Shaping a minibinder against a Rhizobiaceae solute-binding protein

The starting design was a 93-residue minibinder that lay across a helix of its target, a family 3 solute-binding protein from Rhizobiaceae. All structures and binding effects described here were computed rather than measured.

Target sequence: MKKLILAILLNLPATAHAETIHFLTEEYRPYNYLSDEGPSGASVDQVALIMKAVDLPYDIEVLPWPRAFALAERQPFHCVFTTGHDAERDRKFQWIEPLLIDRMVMVRREDGAAAPKSLEEAKQFVVGTQREDFSASYLKEHGFQRIDYAATLDSTLKKLVAGRVDLMMTSEKTFEAMQTGGAPVEAALTLDGKQYGIACHQDMPKEIVTRMQVELNRLIADGTQDRIFERYGLRANSVRQTAK

Starting binder sequence: DDDLSDDEIIDAIAASGFDFADADELKQFLAEVGISEEDFGPRDPGQLREHLEALVAFQRDPASPEARRSFRRMLRESPPALRRLAKLARQGR

Structure prediction before any mutation:
């Protein structure tokens, strides 16, 4: 009956353990990927710099996208990054952005007959992409039905040059590299940029989200974000889309 | 969108890229995302394990006629859980 003493309240110093913030992403080179040294890439470098300044414990994990997205939506203190922004998702997450702005290019052979003037017109053609490139997801998301997948960028380019596909979709940076390397290609369309950010669970403390946004704004304003992109051979986010 | 058809569920899971290695990994993920055992049909632990294994087999080889038949049979017994999982699978980047 005399167990009352046990209730004395351990005034043990609670070791002040800040909740670990779990950043989740997928394989999406060169923005985020798993290397021999762990999670790497242009988005990973920004998260690391943000969290160094915020000074809270965190980790980064590369998972299949639908698992990463679902965990961030459902688990407190989880964020998924390099996440495309749309109106429905605005209500599901708290955002730190822009982490990246990505432009896609629809590429044609210089002497090719395919010359679409819009994305809708491009759907009538066979469009090549590489299986591991982010453009494959873009084509599917936008309702393309005639997609030719190749294992490598080089195979896709060879098919385009040989006329085995009518068009290819790739990043603006990759297209510029192909032209510089002498490939007989030109842009048929340069598509509007898609904005990507860090999407944090709705219960993430708002002061933490605000602190992360302040640090991202500093990376952008002092040119650090652009220098990160240059290290990965990427076009800087500060480039605005033209009406091409 | 709230009421995905069986074919929509099948297509979403087939294209999902979840990449679960086994039933235990799937079970842990389901718990983490709040899809409970109560969202499945009868509560026989052996039947639950069979359903999880059918799902893992199907998502790893969606072209297999046998895995597809087994998964379709499971759909008739666990629609709430699989509908919720299919909705998660439809999220793009």
């Amino acid at each position: 009956m005399k167990k009352l003493i046990l209730a004395i309240l351990l005034n043990l110093p609670a070791t002040a353990h800040a909740e670990t913030i779990h950043f989740l992403t997928e394989e999406y080179r060169p923005y985020n990927y798993l290397s021999d040294e762990g999670p790497s890439g242009a988005s990973v470098d920004q998260v690391a710099l943000i969290m160094k300044a915020v000074d809270l414990p965190y980790d980064i994990e590369v998972l299949p996208w639908p698992r990463a997205f679902a965990l961030a939506e459902r688990q407190p203190f989880h964020c998924v990054f390099t996440t495309g922004h749309d109106a429905e998702r605005d209500r599901k997450f708290q955002w730190i952005e822009p982490l990246l702005i990505d432009r896609m290019v629809m590429v044609r052979r210089e002497d090719g007959a395919a010359a679409p003037k819009s994305l809708e017109e491009a759907k009538q053609f066979v469009v090549g992409t590489q299986r591991e490139d982010f453009s494959a997801s873009y084509l599917k998301e936008h309702g393309f039905q005639r997609i030719d997948y190749a294992a490598t960028l080089d195979s896709t380019l060879k098919k385009l040059v040989a006329g085995r596909v009518d068009l290819m979709m790739t990043s603006e940076k990759t297209f510029e590299a192909m032209q510089t390397g002498g490939a007989p290609v030109e842009a048929a369309l340069t598509l509007d940029g898609k904005q990507y950010g860090i999407a944090c669970h709705q219960d993430m403390p708002k002061e933490i989200v605000t602190r992360m946004q302040v640090e991202l704004n500093r990376l952008i304003a002092d040119g650090t974000q652009d220098r990160i992109f240059e290290r990965y051979g990427l076009r800087a986010n500060s480039v605005r889309q033209t009406a091409k | 969108d709230d009421d995905l058809s069986d074919d929509e569920i099948i297509d979403a899971i087939a294209a999902s890229g979840f990449d679960f290695a086994d039933a235990d990994e799937l079970k842990q993920f389901l718990a983490e995302v709040g899809i409970s055992e109560e969202d499945f049909g009868p509560r026989d632990p052996g039947q639950l394990r069979e359903h999880l294994e059918a799902l893992v087999a199907f998502q790893r080889d969606p072209a297999s006629p046998e895995a597809r038949r087994s998964f379709r049979r499971m759909l008739r017994e666990s629609p709430p859980a699989l509908r919720r999982l299919a909705k998660l699978a439809r999220q793009g980047r």

The binder's Phe18, Phe20 and Phe29 gathered around target Arg67, which formed a salt bridge with binder Glu25. Binder Phe29, Glu32, Val33 and Leu88 covered the target helix around Ala70, Leu71 and Arg74, while the tail, Gln91 to Arg93, reached target Trp65, Phe69, Arg89 and Glu26. Each design was built on the best one so far, called the baseline.

The first design combined S16G+G92P. Binder Ser16 only grazed target Pro66, and Gly92 made backbone hydrogen bonds with target Trp65 and Arg89. Within the binder, these changes greatly increased predicted affinity, and both entered the baseline. The contacts at these positions stayed the same. Proline may have stiffened the tail in a useful shape, but neither swap was tested alone, so neither can take the credit.

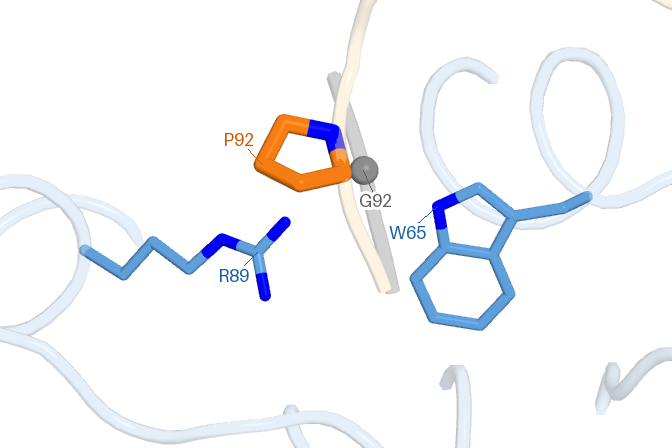
G92P beside target Trp65 and Arg89, with the old side chain gray, the new one orange and target residues blue. These views use one predicted model apiece and draw its polar contacts as dashes; the text counts only contacts that most of the models share.

Next came D19L+E32Y. Binder Asp19 made a backbone hydrogen bond with target Arg67, while Glu32 rested against target Leu71 and Gln75 and made a backbone hydrogen bond with the latter. Following these swaps, predicted binding was sharply reduced, and both were dropped. No reliable bound structure emerged. Removing two acids near an arginine-bearing helix may have hurt, as may the bulk of tyrosine.

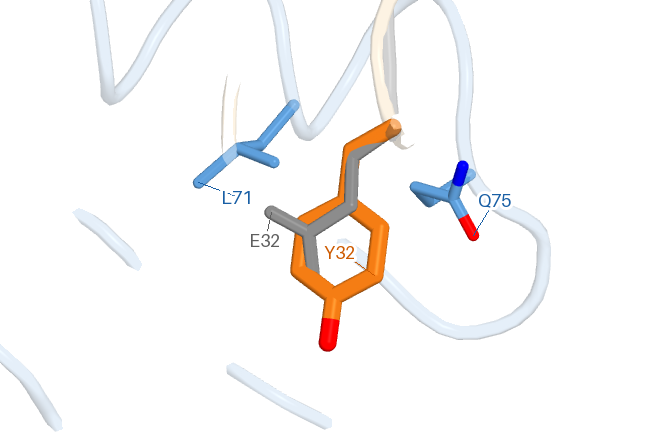
E32Y with target Leu71 and Gln75.

In F29Y+R93L, binder Phe29 had lain against target Arg67, Ala70 and Leu71. Binder Arg93 had paired with target Glu26, leaned on Tyr28 and made backbone hydrogen bonds with Gly84 and Arg89. Predicted affinity fell far below the baseline, and the pair was discarded. The binder could not be placed with confidence. Leucine cannot form a salt bridge, and tyrosine brings a hydroxyl to a largely nonpolar contact, so either swap could have been responsible.

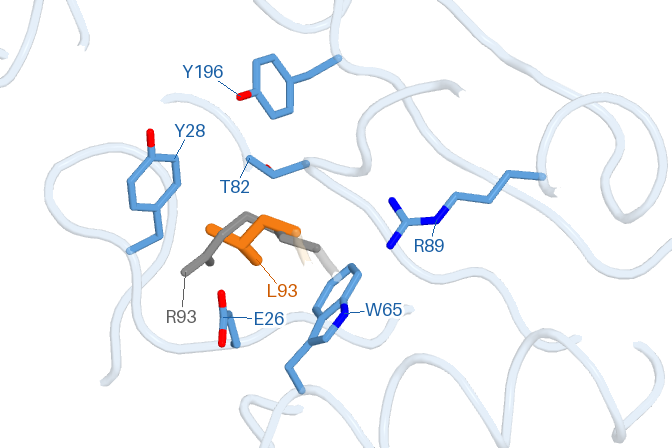
R93L among target Glu26, Tyr28, Trp65, Thr82, Arg89 and Tyr196.

V33M altered a valine in the binder's second helix that, in the baseline, touched only target Ala70. When it was introduced, predicted binding declined, and valine stayed. Methionine kept the Ala70 contact and added packing and a backbone hydrogen bond with target Arg74. These gains do not explain the decline, although holding a long, flexible side chain still may have carried a cost.

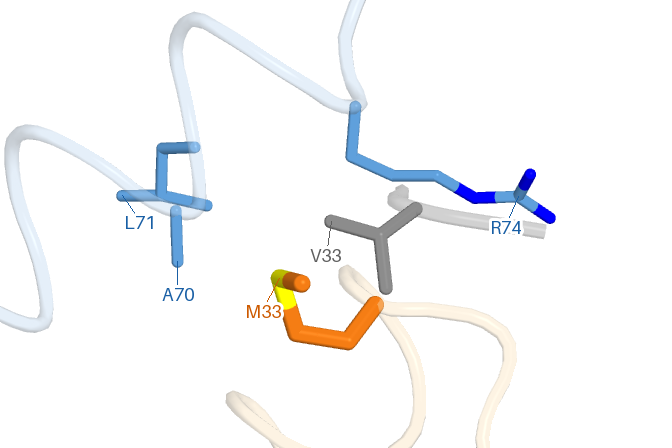
V33M beside target Ala70, Leu71 and Arg74.

Q91E changed a binder glutamine that lay on target Phe69, hydrogen-bonded to Arg89 and made a backbone hydrogen bond with Trp65. The change left predicted affinity about the same and was not adopted. Glutamate stayed on Phe69 and formed a salt bridge with Arg89, but the Trp65 bond disappeared. The gain and the loss may have cancelled.

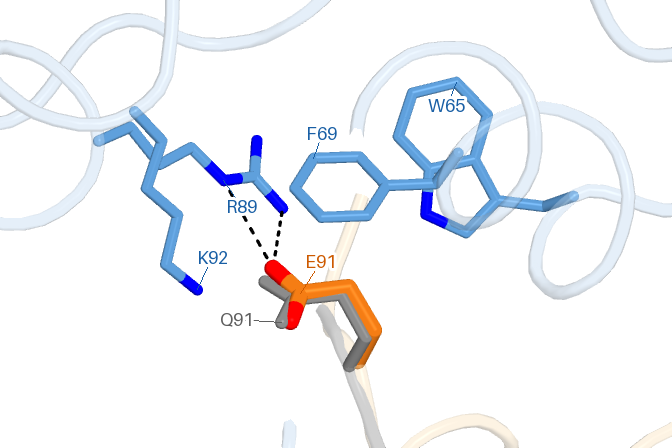
Q91E with target Trp65, Phe69, Arg89 and Lys92, the old binder laid onto the new pose.

V33R returned to the binder valine resting on target Ala70. Following the swap, modelled binding was greatly reduced, and the baseline stood. No dependable pose was found. A long, positive side chain was probably a poor partner for a small nonpolar patch flanked by target Arg67 and Arg74.

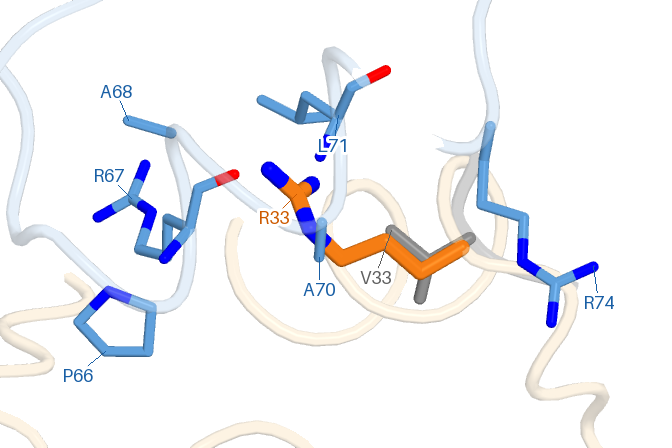
V33R laid onto the earlier design's pose, with target Pro66, Arg67, Ala68, Ala70, Leu71 and Arg74.

V33I added a single carbon to the same valine over target Ala70. Predicted affinity improved over the baseline, and the swap was carried forward. Isoleucine packed against both Ala70 and Arg74. Methionine had also reached Arg74, so reach alone was not the explanation. More likely, isoleucine extended the contact while keeping the compact, branched, nonpolar character of valine.

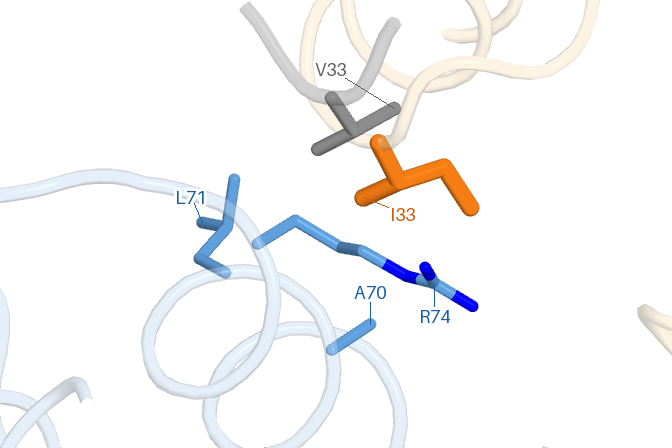
V33I beside target Ala70, Leu71 and Arg74.

E32Q removed the charge from a binder glutamate that lay against target Leu71 and made a backbone hydrogen bond with Gln75. When it was introduced, predicted binding held roughly steady, and glutamate was retained. Glutamine made the same contacts, suggesting that they depended more on shape and backbone position than on charge.

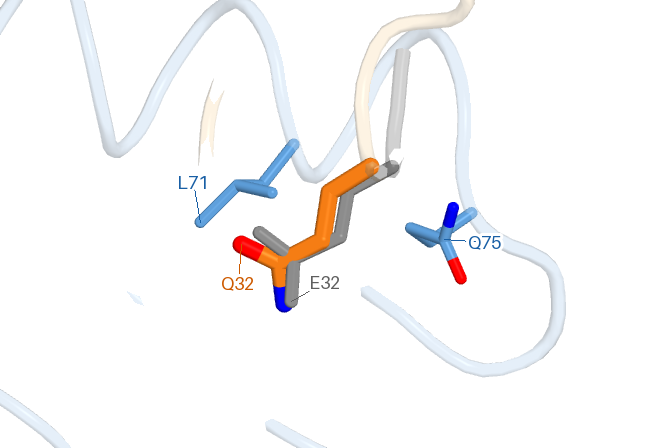
E32Q with target Leu71 and Gln75.

Q91E was then tried on the baseline carrying Ile33, where binder Gln91 still touched target Trp65, Phe69 and Arg89. The change increased predicted affinity and joined the baseline. Glutamate again packed on Phe69 and paired with Arg89, but this time the backbone hydrogen bond with Trp65 survived. Gaining the salt bridge without that loss may explain the different result, though how Ile33 could have influenced the tail was unclear.

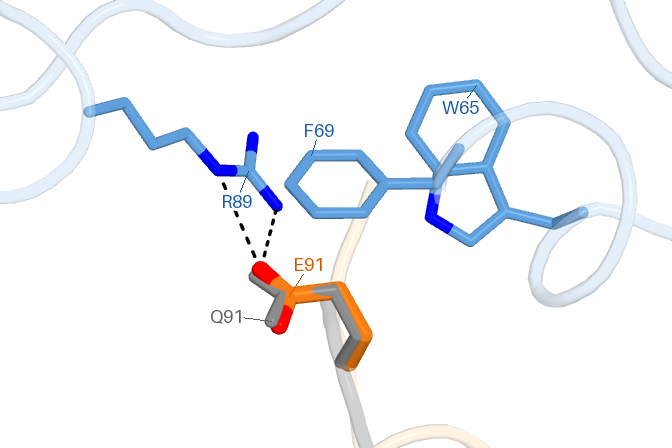
Q91E with target Trp65, Phe69 and Arg89.

G17Y placed a large ring on a binder loop where glycine had only brushed target Pro64. Following the swap, predicted binding was reduced, and glycine stayed. Tyrosine did pack against Pro64, but binder Glu91 lost its backbone hydrogen bond with target Trp65. The loop may have needed the backbone freedom of glycine more than it needed another contact.

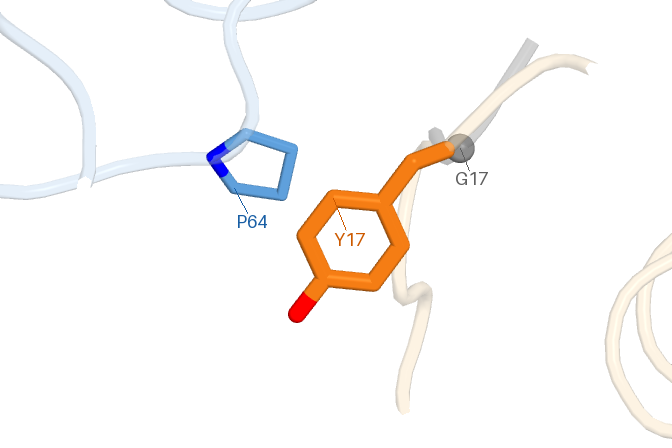
G17Y next to target Pro64.

F20L replaced one of the binder rings lying against target Arg67. Predicted affinity was greatly diminished versus the baseline, and the swap was rejected. Leucine still touched Arg67, and binder Asp19 gained a contact with target Pro64, but binder Phe18 no longer packed on Arg67. An aromatic face can attract an arginine's positive charge in a way that leucine cannot, and Phe20 may also have held its neighbouring ring in place.

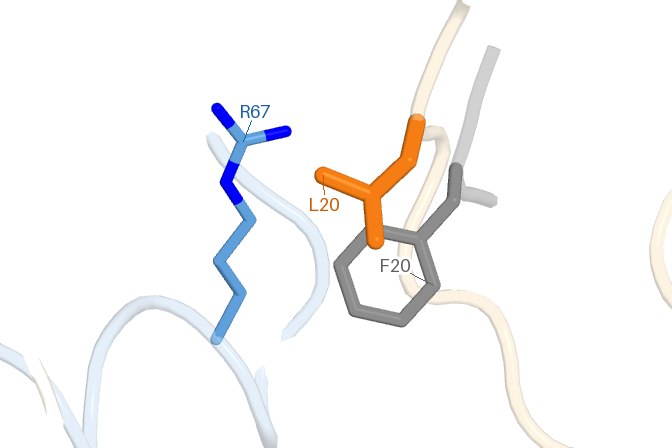
F20L against target Arg67.

E32Q was revisited with Glu91 in place, binder Glu32 still meeting target Leu71 and Gln75. When it was introduced, predicted binding again held about steady, and the baseline was unchanged. Glutamine preserved both contacts, supporting the view that this charge was dispensable.

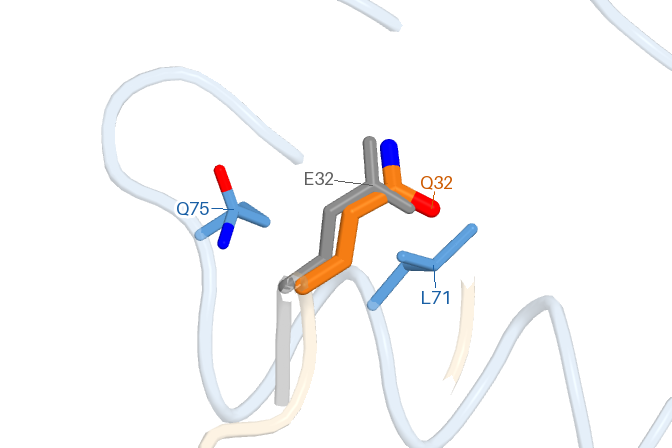
E32Q alongside target Leu71 and Gln75.

E91L put a nonpolar side chain where binder Glu91 had engaged target Trp65, Phe69 and Arg89. The change decreased predicted affinity and was not kept. Leucine retained the packing on Phe69 but lost both the Arg89 salt bridge and the Trp65 bond. The position evidently favored a residue that could serve a polar partner as well as the ring.

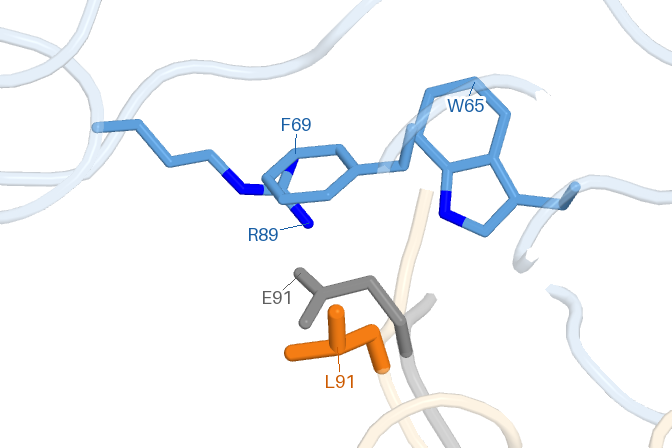
E91L with target Trp65, Phe69 and Arg89.

L88I moved the branch point of a leucine in the binder's fifth helix that sat on target Pro66 and Ala70. Following the swap, predicted binding was reduced, and leucine remained. Isoleucine touched the same two residues, but the backbone hydrogen bonds from binder Asp19 to target Arg67 and from binder Glu91 to target Trp65 were lost. Binder Arg93 also traded packing on target Tyr28 for Trp65. Branching closer to the backbone may have disturbed how the helix was seated.

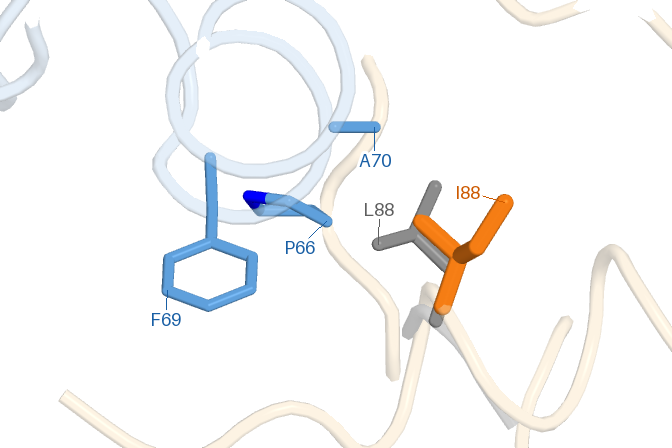
L88I with target Pro66, Phe69 and Ala70.

G17Y+L88I changed both the binder glycine near target Pro64 and the leucine on target Pro66 and Ala70. Predicted affinity was diminished versus the baseline, and neither swap was kept. Tyr17 packed on Pro64, Ile88 held the leucine's contacts, and binder Ile33 gained one with target Leu71. The hydrogen bond losses seen with the single swaps did not recur, so the contacts left this decline unexplained and cast doubt on those losses as the sole earlier cause.

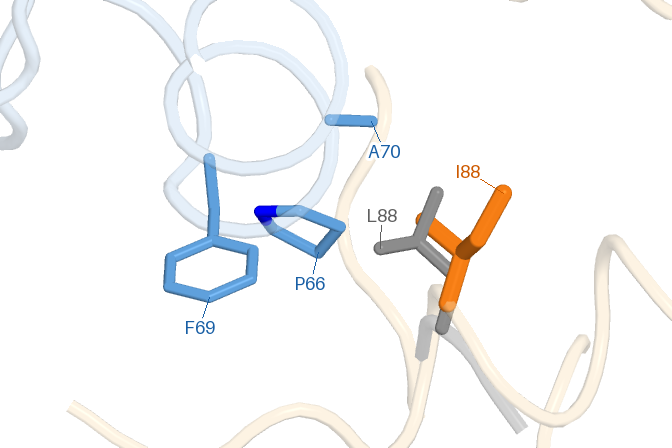
L88I, from the G17Y+L88I design, with target Pro66, Phe69 and Ala70.

The best design overall carried S16G+V33I+Q91E+G92P. It had a confidently modelled interface and was predicted to bind far better than the starting design.

Final binder sequence: DDDLSDDEIIDAIAAGGFDFADADELKQFLAEIGISEEDFGPRDPGQLREHLEALVAFQRDPASPEARRSFRRMLRESPPALRRLAKLAREPR

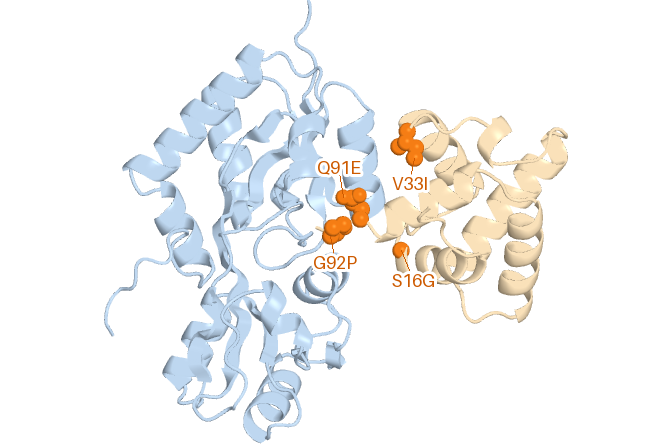
The final complex, with the target pale blue, the binder pale orange and side chains that differ from the start as orange spheres.

The predictions favored a binder that surrounded target Arg67 with Phe18, Phe20, Phe29 and the acidic Glu25, with the ring at position 20 especially important. Over target Pro66, Ala70 and Arg74, they favored closely fitted nonpolar side chains: isoleucine at binder position 33 and leucine at 88. Position 32 accepted glutamate or glutamine. In the tail, they favored glutamate at 91 facing target Arg89, while Arg93, never changed alone, paired with target Glu26. Gly16 and Pro92 were supported only as a pair. The swaps to avoid were methionine or arginine at 33, leucine at 20 or 91, tyrosine at 17, isoleucine at 88, and the combinations D19L+E32Y and F29Y+R93L.